Reshaping a nanobody against a Spirosoma adhesin domain

The target is a protein from Spirosoma that contains a putative auto-transporter adhesin head GIN domain. The site is a face of neighbouring strands and their loops, where small residues such as alanine lie beside polar and charged ones.

The target sequence: MGLNKTHDMQKHTSLGTLILLLVTLVKGYGQATETRPIQSFNGIKTDGLVQVHLQQGEKESLKLVVKGIGLKDIITSVENNVLTVKTEGDYNGEEINVYVTYRQLKSIAVDGASKLFGKSTIKSKTLAIATSGAGDAFLTVDVDDLQIAMTGAGNLTIGGRAKSEKIVTTGPINGSLNKSGLITAK

The starting binder, a 120-residue nanobody: QVQLQESGGGLVQPGGSLRLSCAASGSISSKNSMGWYRQTPGNQRELVATILPYDLTVYADSLKGRFTISRENAENTVYLQMNSLKPEDTAIYYCKYDILGSRRYGYDYWGQGTQVTVSS

Computed backbone of the complex, before any changes:
Amino acid sequence: MGLNKTHDMQKHTSLGTLILLLVTLVKGYGQATETRPIQSFNGIKTDGLVQVHLQQGEKESLKLVVKGIGLKDIITSVENNVLTVKTEGDYNGEEINVYVTYRQLKSIAVDGASKLFGKSTIKSKTLAIATSGAGDAFLTVDVDDLQIAMTGAGNLTIGGRAKSEKIVTTGPINGSLNKSGLITAK
Amino acid sequence: QVQLQESGGGLVQPGGSLRLSCAASGSISSKNSMGWYRQTPGNQRELVATILPYDLTVYADSLKGRFTISRENAENTVYLQMNSLKPEDTAIYYCKYDILGSRRYGYDYWGQGTQVTVSS
């Protein structure tokens, strides 16, 4: 029973022990934080229930800030220059925030019910963005070639500029970076 | 100019598998997306799967888990692996080569199609 912190709470020899014990059976009340080492990457894939916050910087980094779920249940790995951030299984009511610093991005994939928020303008020659499932992405770009494919029921909002763009989607799309500076798709 | 050659269609029993191939040639770039679409009589072509640069993929929701799109590195050949086939998957399957630019799809290139028939 990994309730050592609640172990002191389990010493409820005083009055009200039963009520406090019932409350302590709902563990994971507090926020947990972890910084993970990651290898260099230029692509990101998000899946499950994670909310990923991107910013550009000089050195890649990853920090988890979670509530209601164990840190070990958040999978982060880099393979073939692609960072994967995901959860598996069914979760309810958890807060799963992942703060990622990237140097350069060429590819972005959003799936499951994950959400991706870009705080920096993504600058690249070519940027490919795929969204599916119920995943959402909110990004600003300044790129030469933008290619987007979207399926599922999520939301995609992209601001900024691109010299050329191609969008493949099963749902409605509004706007164009070259004309309005904004694309929205559902 | 781009030429697309599909192959791999045919007749298969329910539960079976087929692998479609689409080879692109001509004035092509590995930076352009390619995809598979299908069409039944009386209906518009519908997206099956798209593969973007850096091997990002999307699939129509109803096909999730049964179909896999992939691309041969540097050869501009795209594959569609279709597993657990059902009679509802019977259609003409078209390969598409997406042109990057201000024009959306009026000048995209389409293959001639390959028939897939799934019958009991």

Numbering runs sequentially along each chain, without an antibody scheme. None of these binders has been made or tested; all structures and outcomes are computed. Every substitution is in the binder, and each mutant is built from and compared with the running best, initially the starting design.

1. Leu100, in CDR3, packs against the target's Asp145, Gln147 and Glu165. Is it true that Leu100Tyr should favour binding? No, it is predicted to disfavour it strongly. No reliable bound structure emerges, perhaps because the aromatic ring is too large for this spot.

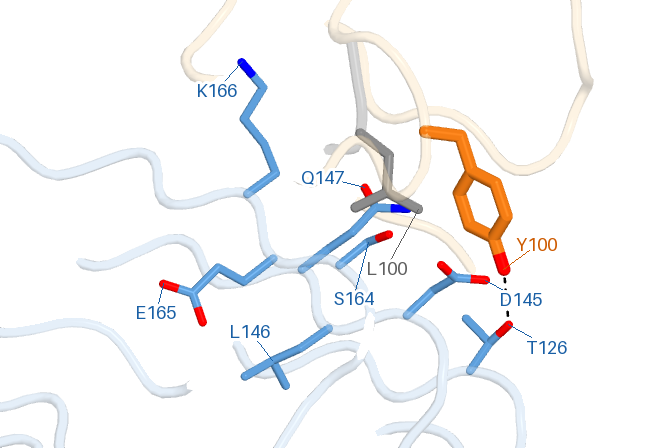
Leu100Tyr near target Asp145, Gln147 and Glu165, with the old side chain gray, the new one orange and the target's residues blue. In every panel, a dashed line is a polar contact in that particular model; some don't hold up in repeat predictions, and the text doesn't count them.

2. Thr57Leu and Tyr59Phe come together in CDR2, where Thr57 grazes target Ala130 and Tyr59 makes a backbone hydrogen bond to target Thr151. Is this a gain or a loss? Seemingly a large loss, with the modelled placement left uncertain. Phenylalanine could keep a backbone bond, so the contacts offer no clear explanation, and neither substitution can be singled out.

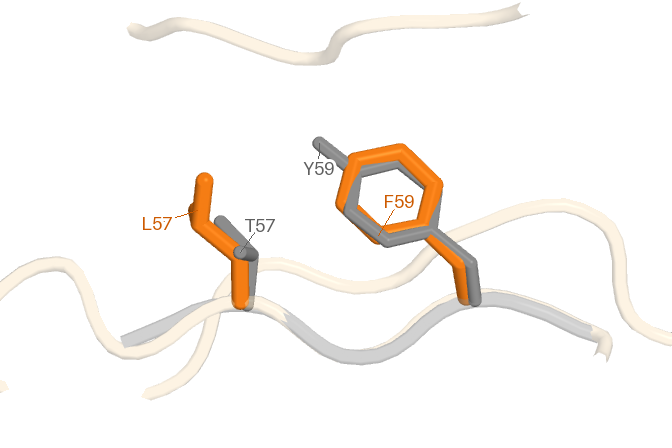
Thr57Leu and Tyr59Phe laid onto the earlier design's pose, with no target residue near enough to draw.

3. Pro53Ser replaces a CDR2 residue resting on target Ala128 and Gln147, while Thr57Phe enlarges the one skimming Ala130. What do they do to the interaction? They are predicted to loosen it greatly. The model finds no convincing complex; losing proline's rigidity, adding a bulky ring, or both could be responsible.

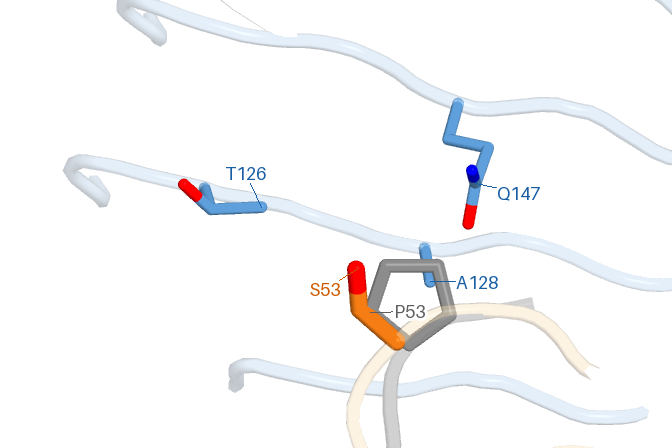
Pro53Ser beside target Thr126, Ala128 and Gln147.

4. Asn32, in CDR1, only brushes target Gln147. Is Asn32Asp favourable or unfavourable? Unfavourable, by the prediction. Aspartate keeps that light touch, but binder Ser33 loses its backbone hydrogen bond to Gln147 and binder Pro53 comes off target Ala128. The new charge may unsettle the neighbouring loops.

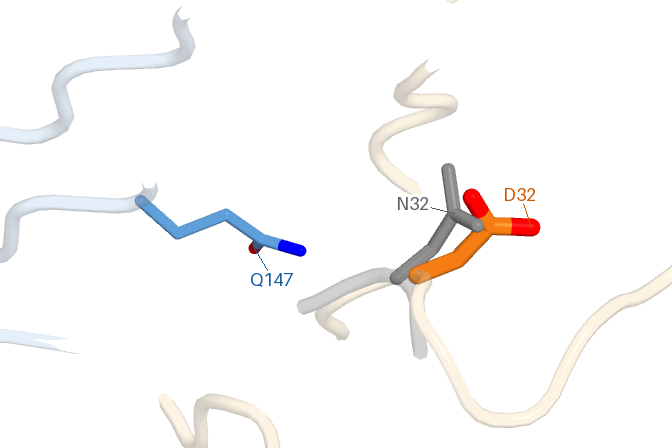
Asn32Asp next to target Gln147.

5. Ile99, in CDR3, has only a glancing contact with target Lys166. Would Ile99Glu favour binding? No, it is expected to weaken it. Despite the nearby positive charge, glutamate finds no lasting partner, and binder Leu52 loses contact with target Ile148. Isoleucine may help support the binder's own loops.

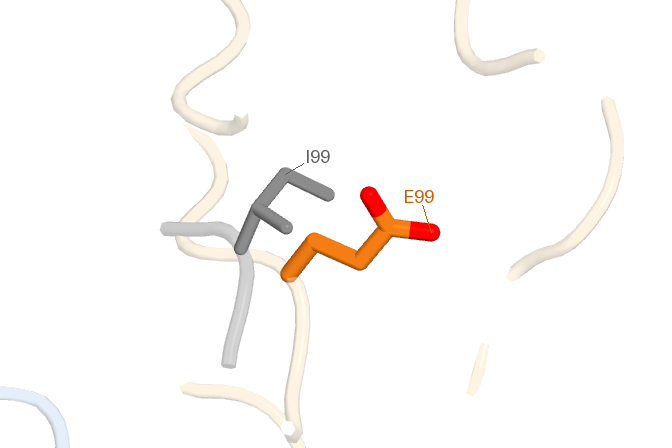
Ile99Glu, with no target residue within drawing range.

6. Asp108, in CDR3, forms a salt bridge with target Lys166. Does Asp108Glu come out as a gain or a loss? A predicted loss. The charge is unchanged, yet the binder can no longer be placed with confidence, suggesting that side-chain length matters too.

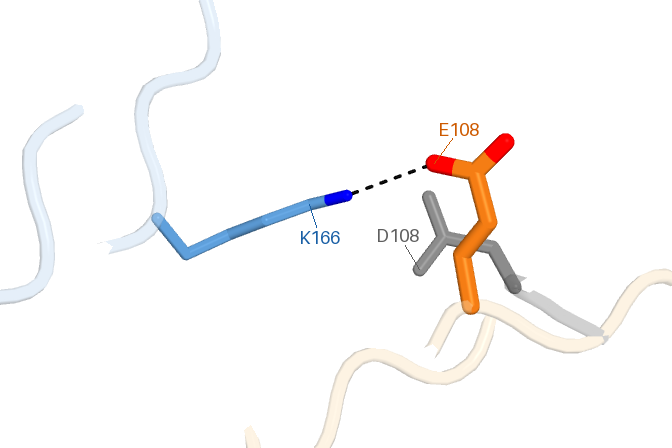
Asp108Glu alongside target Lys166.

7. Arg104, in CDR3, has no persistent contact with the target. What does Arg104Gly do to the interaction? It tightens it greatly in the model, and this mutant becomes the running best. Glycine merely grazes target Lys166, so contacts explain little. It may let the loop bend more easily, or help by removing a positive charge near that lysine.

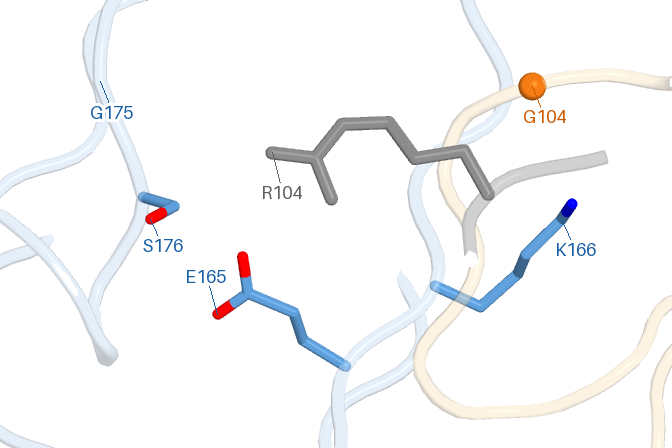
Arg104Gly near target Glu165, Lys166 and Ser176.

8. Asp98, in CDR3, both packs on target Lys166 and forms a salt bridge with it. Is Asp98Met favourable or unfavourable? It is computed to be unfavourable. Methionine lies against Lys166 and Val168 but gives up the bridge. Binder Leu100 and Gly101 gain contacts with target Ser164, while Gly101 loses its backbone-to-backbone hydrogen bond with target Glu165. In this loop, the lost polar links seem to outweigh the extra packing.

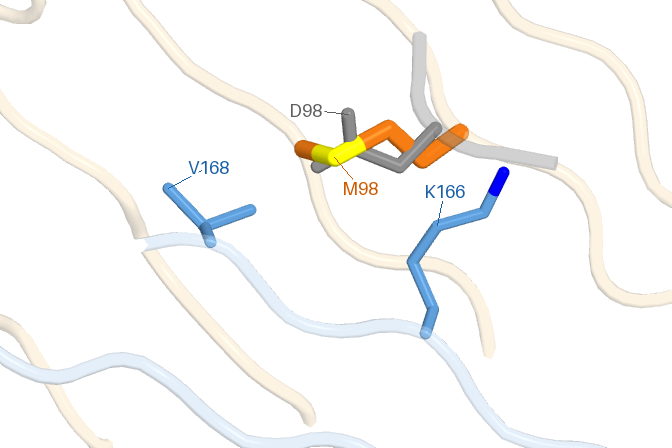
Asp98Met with target Lys166 and Val168.

9. Leu56Tyr and Val58Ala alter two CDR2 residues: Leu56 covers target Ser107, Ile108, Ala128, Ile129 and Ala130, and Val58 covers Ala130, Ala149 and Thr151. Is it true that the pair should favour binding? No, the prediction is much worse, with no dependable docking. Tyrosine might crowd the flat patch and alanine might leave a gap, but the effects cannot be separated.

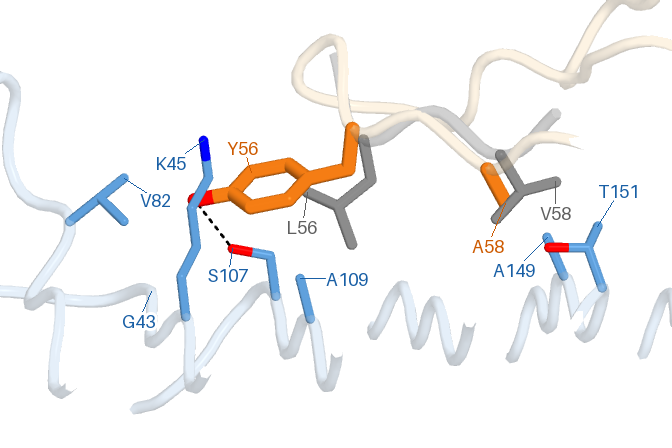
Leu56Tyr and Val58Ala among target residues including Ser107, Ala109, Ala149 and Thr151.

10. Tyr54Asn is paired with Leu56Tyr. In CDR2, Tyr54 lies over target Lys106, Ser107, Thr126 and Ala128, next to the patch under Leu56. Is this a gain or a loss? Seemingly a heavy loss, and the model cannot settle on a binding mode. Tyr56 is common to both poorly scoring pairs, which makes it suspect, though removing the broad ring at 54 could also be costly.

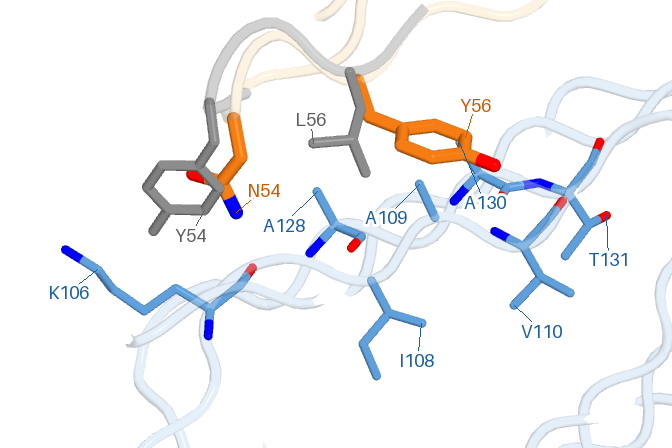
Tyr54Asn and Leu56Tyr laid onto the earlier design's pose, near target Lys106, Ile108, Ala128 and Ala130.

11. Asp108 still pairs with target Lys166. What does Asp108Tyr do to the interaction? It is predicted to loosen it sharply, leaving the complex ill defined. Tyrosine cannot form the salt bridge and needs more room, either of which may matter.

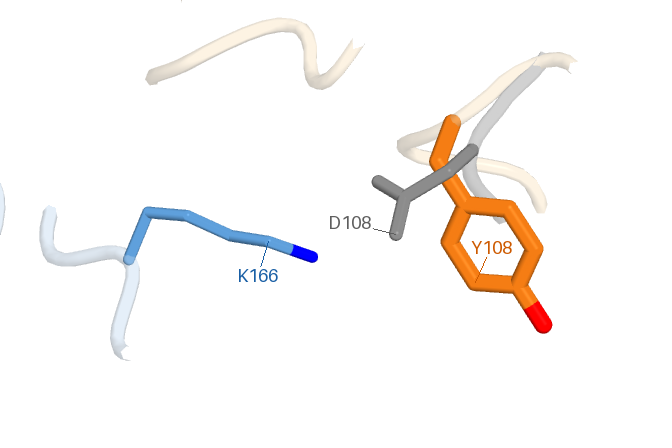
Asp108Tyr laid onto the earlier design's pose beside target Lys166.

12. In the running best, Leu100 rests on target Asp145 and Gln147. Is Leu100Pro favourable or unfavourable? Favourable, as modelled, and it is carried forward alongside Gly104. Proline packs against target Gln147, Ser164, Glu165 and Lys166, although binder Leu56 slips off target Ile108. Its compact ring probably steadies the loop and fits where tyrosine would not.

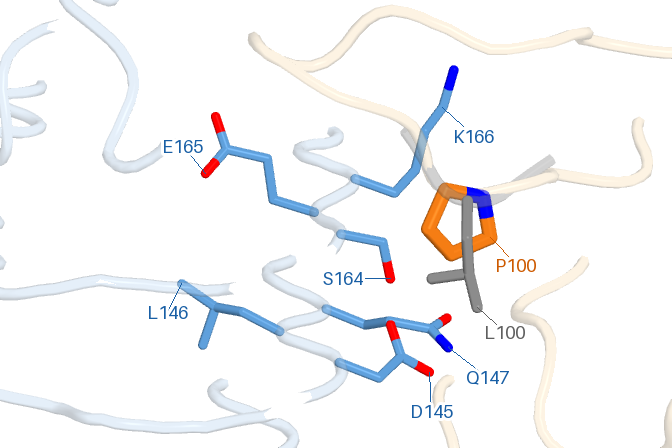
Leu100Pro among target Asp145, Gln147, Ser164, Glu165 and Lys166.

13. Arg103Tyr and Gly104Ala change adjacent CDR3 residues, the first lightly touching target Ser176 and Asn178, the second Glu165 and Ser176. Would they favour binding? No, they are predicted to disfavour it. Tyrosine only skims target Glu165 and Lys179, and alanine Ser176. Binder Tyr105 gains a backbone hydrogen bond to target Lys166 and Leu56 regains Ile108, so contacts alone do not explain the decline. The turn may prefer glycine's flexibility.

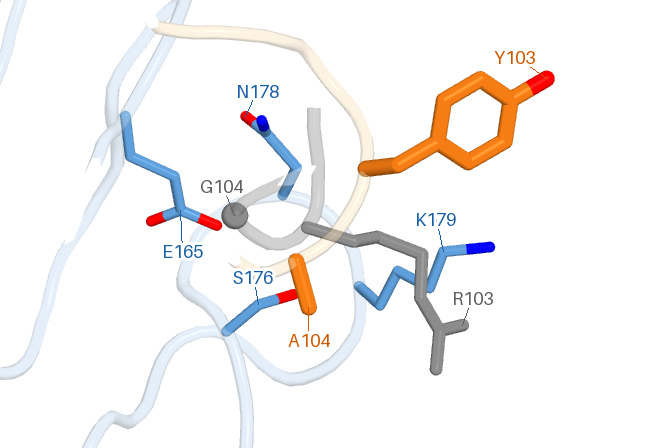
Arg103Tyr and Gly104Ala near target Glu165, Ser176, Asn178 and Lys179.

14. Asp98Met now accompanies Arg103Gly. Asp98 at this stage packs on target Lys166 without a steady salt bridge, and Arg103 brushes target Ser176 and Asn178. Is the combination a gain or a loss? A predicted gain, and both substitutions join the running best. Met98 packs on Lys166 and Val168, Gly103 makes a backbone hydrogen bond to Asn178, and binder Leu56 recovers target Ile108. Binder Lys96 also no longer sits close to the like-charged Lys166. Methionine may cost less with no bridge left to sacrifice, or glycine may compensate for it; neither is tried alone in this background.

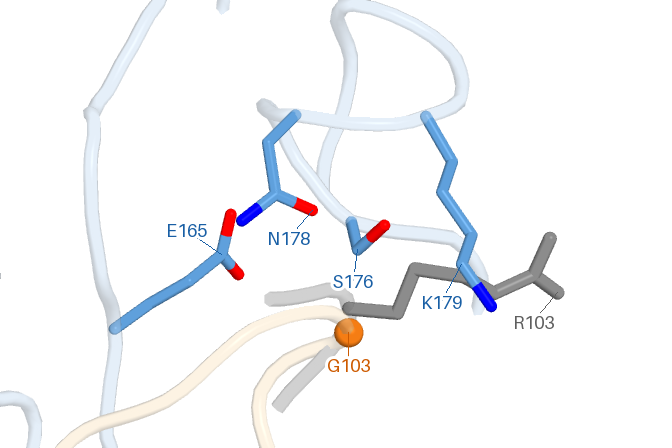
Arg103Gly near target Glu165, Ser176, Asn178 and Lys179.

15. Asp108 keeps its salt bridge to target Lys166 in the reshaped CDR3. What does Asp108Trp do to the interaction? It loosens it drastically in the prediction, and no trustworthy pose remains. Taken with glutamate and tyrosine, this suggests a need for a side chain both short and negative.

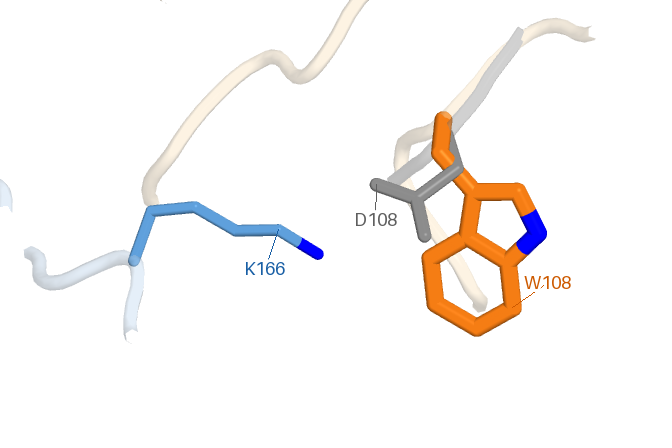
Asp108Trp laid onto the earlier design's pose next to target Lys166.

16. Ser33, in CDR1, hydrogen-bonds to target Gln147 through both backbone and side chain. Is Ser33Tyr favourable or unfavourable? Strongly unfavourable, according to the model, which cannot position the binder reliably. Tyrosine's hydroxyl sits much farther out than serine's, and its ring probably crowds the strands.

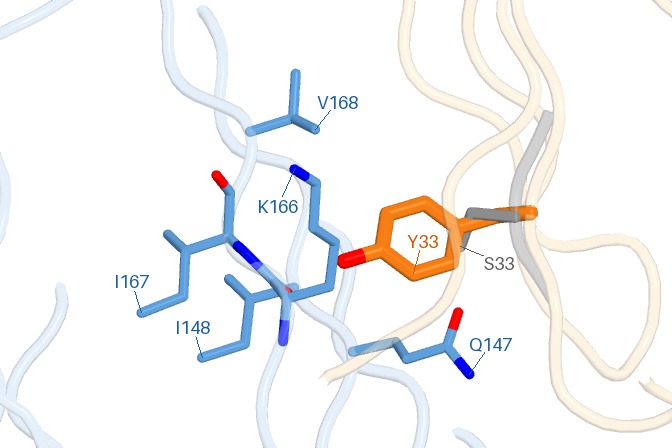
Ser33Tyr laid onto the earlier design's pose near target Gln147, Ile148, Lys166 and Val168.

The best design overall is the mutant from step 14, carrying Asp98Met, Leu100Pro, Arg103Gly and Arg104Gly, all in CDR3. Its interface is confidently modelled, and its predicted binding is far better than the starting design's.

Its sequence: QVQLQESGGGLVQPGGSLRLSCAASGSISSKNSMGWYRQTPGNQRELVATILPYDLTVYADSLKGRFTISRENAENTVYLQMNSLKPEDTAIYYCKYMIPGSGGYGYDYWGQGTQVTVSS

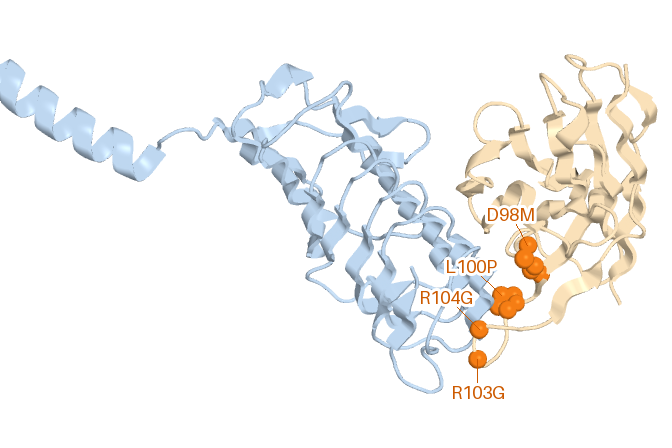
The whole final complex, with the target pale blue, the binder pale orange and the side chains that differ from the start as orange spheres.

The predictions favour a binder that lays CDR2 closely over the target's strands. Hydrophobic Leu52, Leu56 and Val58 cover the patch around target Ala128, Ala130 and Ala149, flanked by Pro53 and Tyr54, though these positions are probed only in pairs or not at all. In CDR1, a small polar Ser33 and the backbone of Lys31 hold target Gln147. Binder Tyr59 bonds to target Thr151, while in the framework Leu47 packs on target Val168 and Thr170, and Lys64 pairs with target Asp111.

In CDR3, the predictions favour a short acid at 108 for target Lys166, compact proline at 100 and glycine at 104. Methionine at 98 and glycine at 103 are supported only as a pair in that setting. They argue against aromatic rings at 33, 100 and 108, a longer acid at 108, new negative charges at 32 and 99, and bulkier side chains at 56 and 57 in the combinations tried.